User: My target is the FAD assembly factor SdhE from Alphaproteobacteria: MLNNLETRRKRLKFRAWRRGFREADLILGPFVDLHAQDFDAVQLDELEALLEFPDQDLYEWIVEKTVEPPEASGEILQQIRAFRDQVYMNLGEDHGG

The starting minibinder is: SDKVRFFRETAIFVLNEIAEVIERAAGDQGGLAMVEKTKRALEKGEMTKALKNEAVALFRRVAKRIKSKEDRGDLELEADMLEEAIQLSLDLQ

Structure prediction before any mutation:
């Protein structure tokens, strides 16, 4: 019998990587690969809900072009933004926010 | 190459999930045989768009025969994910 959490993590990795914007490849996909293995069920619930939002919304919230609504706000988005900061630091780029 | 491998491995994972749903929903033998056929094609690098379309269509037909609303919905979602993962793998080759 397959582990239900393992199944959820695999789906989330696919959903993170299949997105249609560059920051998904640079930030979202790698973040989920690195961190989802350690998420409990509540953290997986939050990530799943976040990945239901459209690509354009996710892009804008990850790069902080717009302020996310309350239903998208939370620990997982903040962790993604922290990961983004590490990615930008490693690339040596200043994106001007 | 890495993304091709990732989407191919995702497709194999989804096929295992499809087999589990089919088994618990009365074990449609045609569906289980298609899971094995599709997995072998992916493993051998012999997957085609035609086989993808055939497999996904079969899984959707099996889903229509499932009485449990939950199991039917699960199989429909798995078939959709399978279709996308295989197509992404083929598109990137």
């Amino acid at each position: 019998m397959l582990n239900n959490l393992e199944t959820r993590r695999k789906r989330l990795k696919f959903r993170a990587w299949r997105r249609g914007f560059r920051e998904a490849d640079l930030i979202l996909g790698p973040f989920v690969d690195l961190h989802a293995q350690d998420f409990d069920a509540v953290q997986l619930d939050e990530l799943e809900a976040l990945l239901e939002f459209p690509d354009q919304d996710l892009y804008e919230w990850i790069v902080e072009k717009t302020v996310e609504p309350p239903e998208a706000s939370g620990e997982i988005l903040q962790q993604i933004r922290a990961f983004r900061d590490q990615v930008y630091m490693n690339l040596g780029e200043d994106h001007g926010g | 190459s890495d993304k091709v491998r990732f989407f191919r491995e995702t497709a194999i994972f989804v096929l295992n999930e499809i087999a589990e749903v089919i088994e618990r929903a009365a074990g449609d033998q045609g569906g289980l045989a298609m899971v094995e056929k599709t997995k072998r094609a992916l493993e051998k690098g012999e997957m085609t768009k035609a086989l993808k379309n055939e497999a996904v269509a079969l899984f959707r037909r099996v889903a229509k025969r499932i009485k449990s609303k939950e199991d039917r919905g699960d199989l429909e979602l798995e078939a959709d994910m399978l279709e996308e993962a295989i197509q992404l793998s083929l598109d990137l080759q």

How does it sit on the target?

Advisor: All structures and outcomes here come from computation, with no affinity measured. The binder's helices 1 and 4 surround the target's F14 with F6, F7, T10, M81, E84, A85 and L88. Binder F6 also reaches target K13 and W17, while binder F13 rests against target T7 and K10. Salt bridges join binder K3, E78 and E84 to target D25, R11 and R18, respectively.

User: What do E78->L and L88->V do together?

Advisor: The mutant scores far below the start, and no reliable pose emerges. Both positions are on helix 4. Leucine cannot keep E78's salt bridge to target R11, and valine has less reach toward target F14. Either could be responsible.

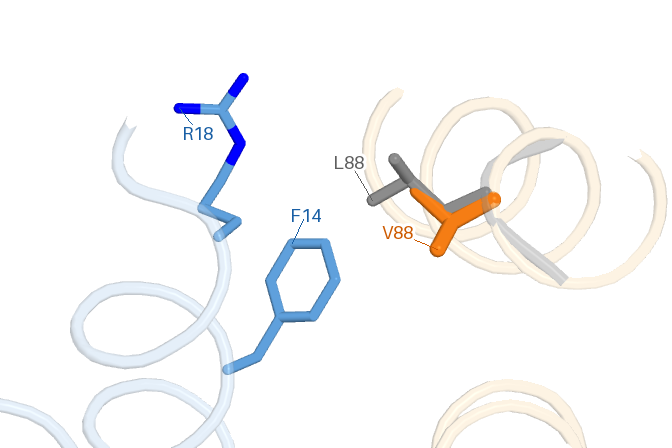
L88->V overlaid on the earlier pose near target F14 and R18, with the old side chain gray, the new one orange and target residues blue. The close-ups each come from a single predicted structure, whose polar contacts are dashed; the text follows the consensus of the predictions, so the two can differ.

User: And E84->A?

Advisor: Predicted affinity is much lower. E84 lies against target F14 and pairs with R18 in a target loop. Alanine has neither its length nor its charge, which may be why the binder's placement becomes uncertain.

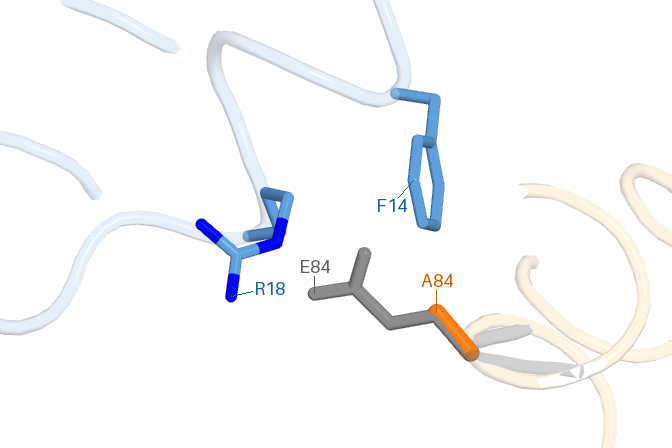
E84->A on the earlier pose, beside target F14 and R18.

User: What about M81->L with A85->M?

Advisor: This helix 4 pair is computed to be strongly unfavorable, with no dependable pose. M81 touches target R11 and F14, and A85 sits against that same ring. Branched leucine may fit poorly, or methionine may overfill alanine's space.

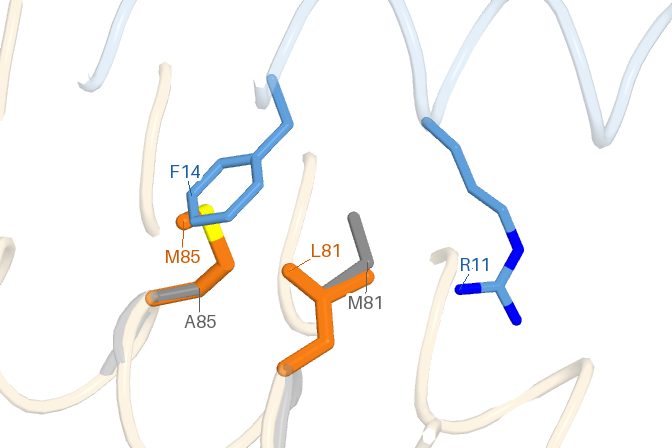
M81->L and A85->M on the earlier pose, with target R11 and F14.

User: How do E17->W and E84->M fare?

Advisor: They score far below the start. Binder E17, on helix 1, only grazes target L2 and T7. Tryptophan adds bulk there, while methionine removes the charge facing target R18. The pose is too uncertain to describe new contacts.

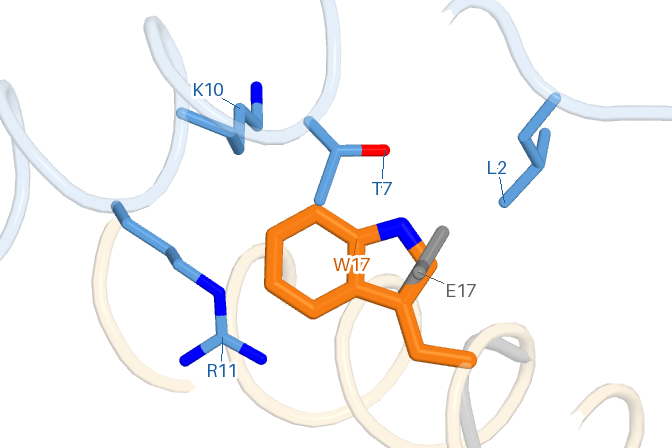
E17->W on the earlier pose, near target L2, T7, K10 and R11.

User: T10->S plus F13->L?

Advisor: Predicted affinity is far lower, and the binder has no clear placement. On helix 1, T10 meets target F14, and F13 covers target T7 and K10. Removing a methyl group and an aromatic ring plausibly thins that packing.

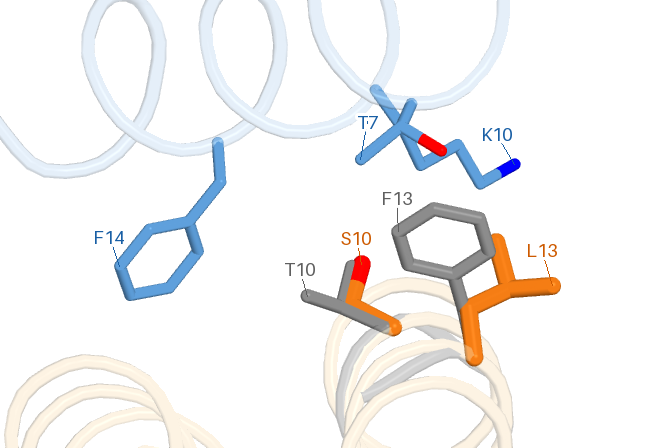
F13->L and T10->S on the earlier pose, with target T7, K10 and F14.

User: And F13->L alone?

Advisor: It also scores far below the start, without a settled pose, so this mutation suffices for a large loss. Leucine is hydrophobic, but probably cannot replace a flat ring against target T7 and the hydrocarbon stem of K10.

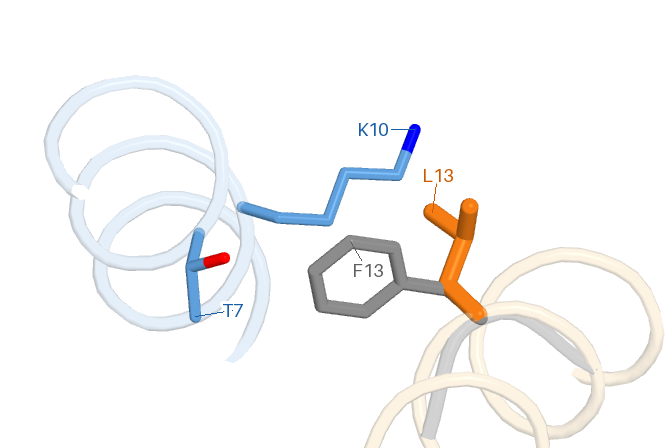
F13->L on the earlier pose, beside target T7 and K10.

User: What happens with F6->Y and E84->Q?

Advisor: The combination is computed to be very unfavorable and yields no trustworthy pose. Tyrosine adds a hydroxyl where F6 meets target K13, F14 and W17. Glutamine keeps E84's size but cannot form a salt bridge with target R18. Their effects cannot be separated.

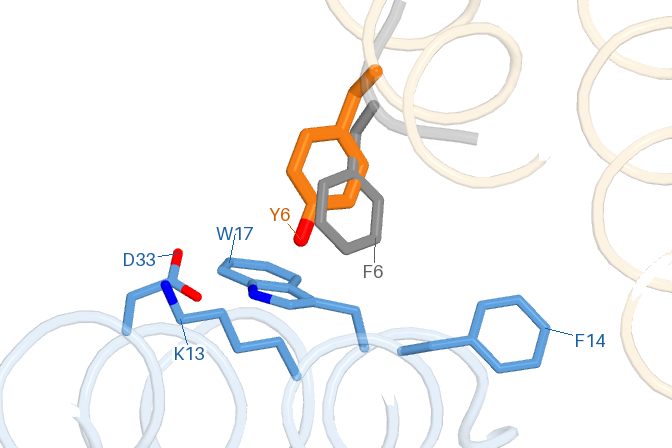
F6->Y on the earlier pose, among target K13, F14, W17 and D33.

User: How about K3->Y?

Advisor: Predicted affinity is much lower. This helix 1 lysine lies along target W17 and pairs with target D25. Tyrosine could in principle stack on tryptophan, but it gives up the charge, and the pose becomes unreliable.

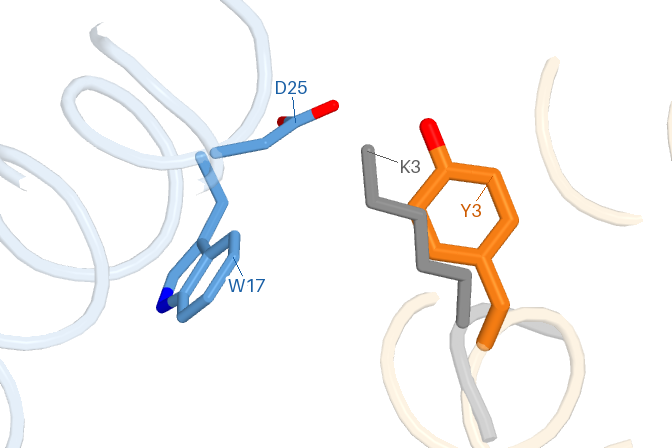
K3->Y on the earlier pose, near target W17 and D25.

User: F13->S together with E84->F?

Advisor: The mutant scores far below the start, which remains the working design. It loses both the ring against target T7 and K10 and the acid facing target R18. No convincing pose shows the new phenylalanine compensating.

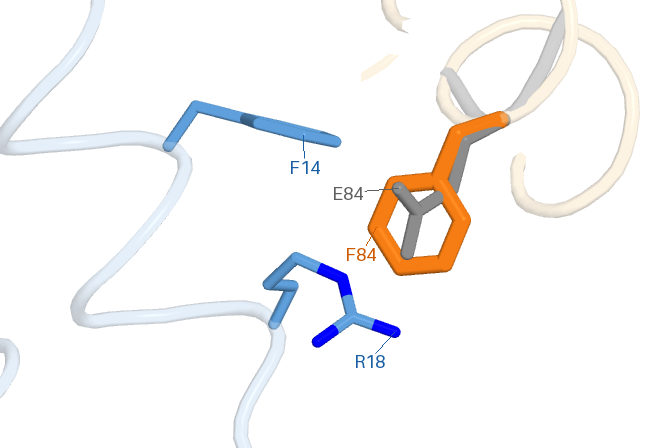
E84->F on the earlier pose, beside target F14 and R18.

User: What does F6->V do?

Advisor: It scores above the start and becomes the working design. Valine keeps the contacts with target K13 and W17 but no longer reaches F14. A smaller side chain may let helix 1 settle more comfortably, with neighboring residues still covering target F14.

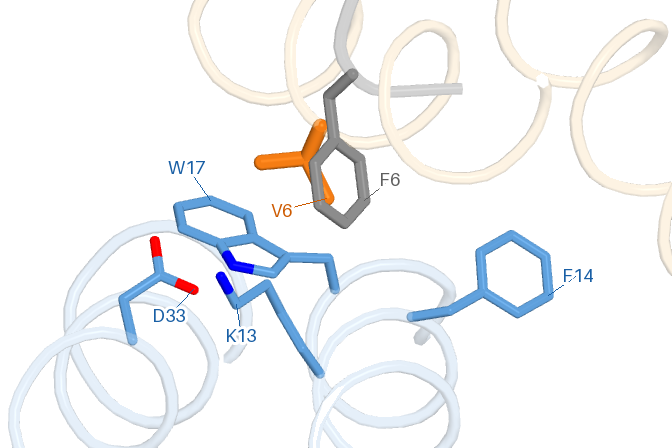
F6->V among target K13, F14, W17 and D33.

User: And E17->L with M81->W?

Advisor: Predicted affinity is higher, and both mutations carry forward. W81 keeps methionine's contacts with target R11 and F14 and extends to T7 and K10. Binder L17, like the glutamate before it, only brushes the target. Elsewhere, binder D2 gains contact with target W17, and binder E78 loses its salt bridge to target R11. The broad indole is a plausible cause of the gain, though neither mutation is tested alone.

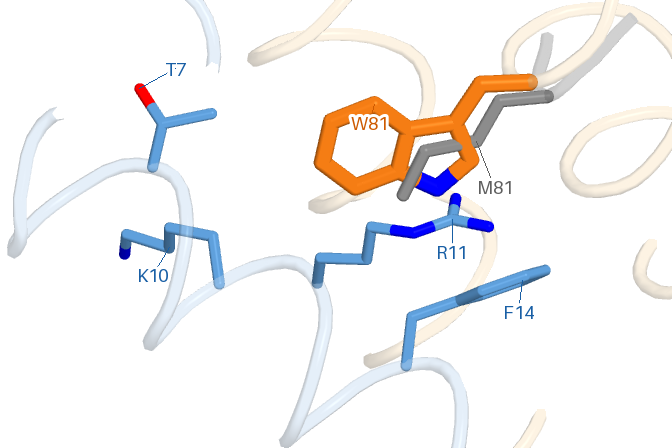
M81->W with target T7, K10, R11 and F14.

User: What about L77->E and S89->L?

Advisor: This helix 4 pair is computed to be favorable and joins the working design. L77 touches target L2, whereas glutamate makes no lasting contact, and neither residue at binder position 89 does. The contacts do not explain the gain.

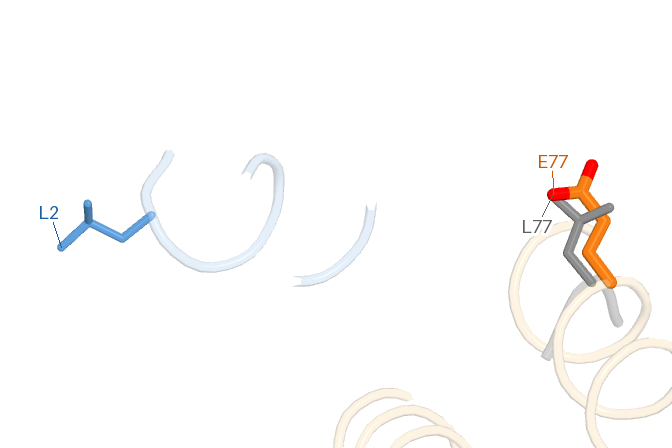
L77->E near target L2.

User: How does V6->W fare?

Advisor: It scores far below the working design, with no reliable pose. Valine fits against target K13 and W17, where tryptophan is probably too large. That agrees with valine scoring above phenylalanine.

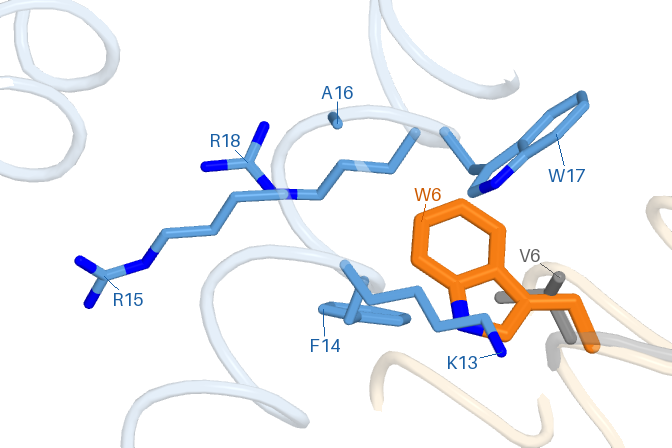
V6->W on the earlier pose, alongside target K13 through R18.

User: And D2->N?

Advisor: Predicted affinity is essentially unchanged, so D2 stays. Either side chain rests on target W17 from the start of helix 1, suggesting that this contact does not need a charge.

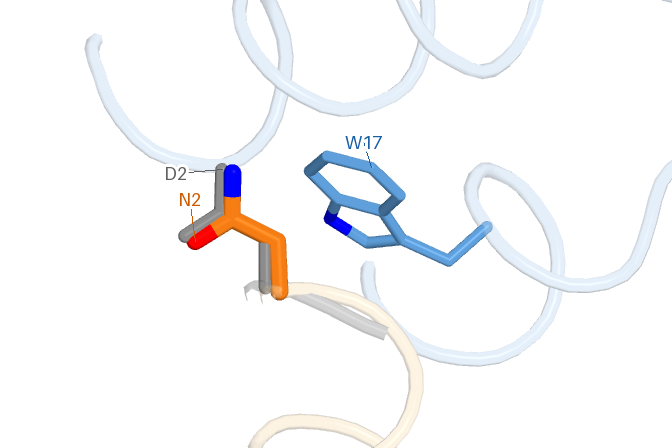
D2->N beside target W17.

User: R5->H with E84->I?

Advisor: Together they are computed to be highly unfavorable, leaving the pose uncertain. R5, on helix 1, pairs with target D33, although it also sits near the positive target K13. Mostly neutral histidine would likely weaken both interactions, and isoleucine cannot keep E84's salt bridge to target R18.

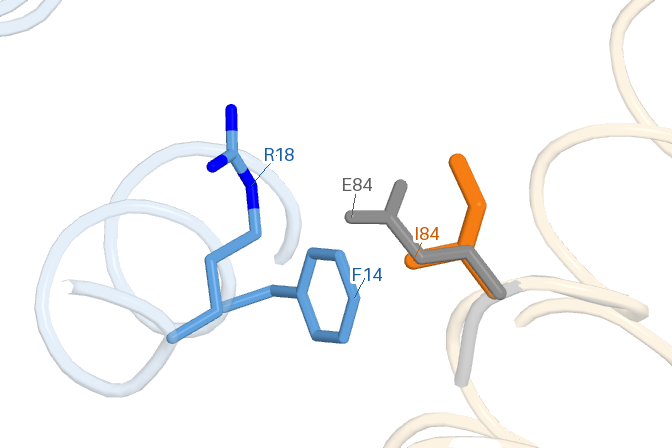
E84->I on the earlier pose, with target F14 and R18.

User: What does E9->S do?

Advisor: The mutant scores far below the working design. E9, on helix 1, only skims target K13, and serine makes no steady contact. Binder F13 loses its packing against target E6, and binder R5 is no longer near target K13. The acid may help balance those neighboring positive charges, but the contacts do not readily explain so large a drop.

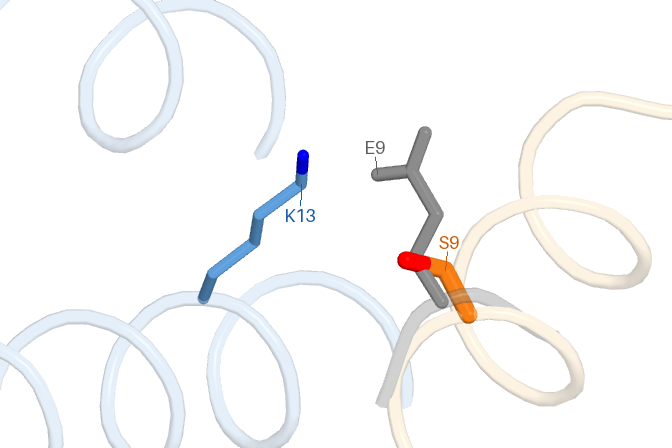
E9->S near target K13.

User: F7->A and W81->Q?

Advisor: Predicted affinity is far lower, and no clear pose remains. F7, on helix 1, lies against target F14, W17 and R18, while W81 spans target T7, K10, R11 and F14. Losing both rings presumably strips away much of the nonpolar packing.

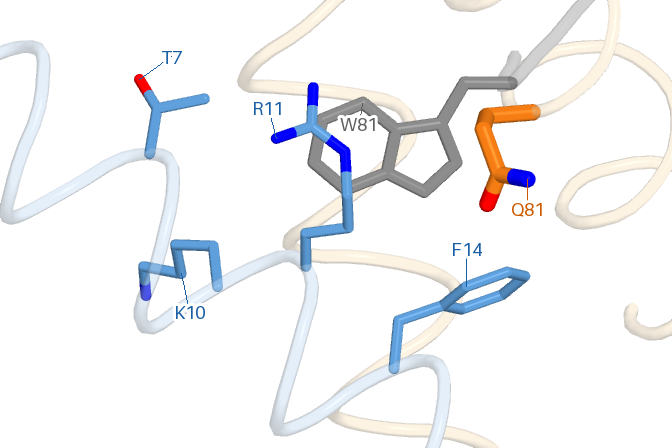
W81->Q on the earlier pose, with target T7, K10, R11 and F14.

User: And A85->Y?

Advisor: It is computed to be strongly unfavorable. Alanine sits against target F14, but the mutant adopts a different pose, with tyrosine hydrogen-bonding to the backbone of target L26 and touching target P30 and V87. The ring probably cannot fit the original interface.

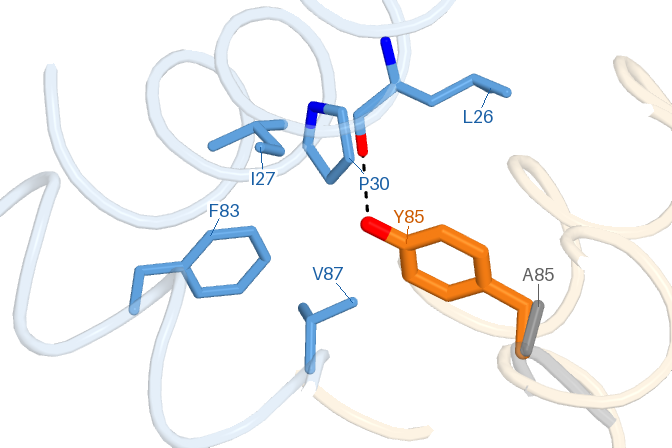
A85->Y with the old binder overlaid on the new pose, near target L26, I27, P30, F83 and V87.

User: Which design is best overall, and what does this target want?

Advisor: The best carries F6->V, E17->L, L77->E, M81->W and S89->L. It scores far above the start and has a confidently predicted interface: SDKVRVFRETAIFVLNLIAEVIERAAGDQGGLAMVEKTKRALEKGEMTKALKNEAVALFRRVAKRIKSKEDRGDLEEEADWLEEAIQLLLDLQ

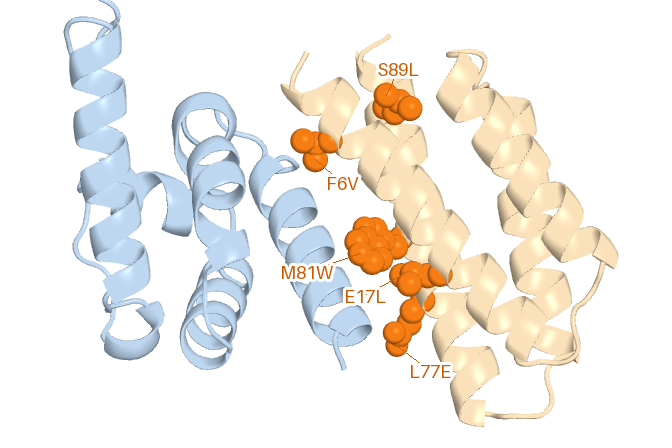
The final complex, with the target pale blue, the binder pale orange and side chains that differ from the start as orange spheres.

The predictions favor enclosing target F14 with binder F7, T10, W81, A85 and L88. Aromatic rings at binder positions 13 and 81 suit the helical surface around target T7 and K10, while compact side chains suit binder positions 6 and 85. They also favor keeping binder K3, R5 and E84 opposite target D25, D33 and R18, along with binder E9 near target K13. Support for binder R5, F7, T10, W81 and L88 is less direct, since they change only in paired mutations.

By these predictions, the things to avoid are bulky rings at binder positions 6 and 85, a smaller residue in place of F13, and loss of the charged side chains at K3, E9 and E84.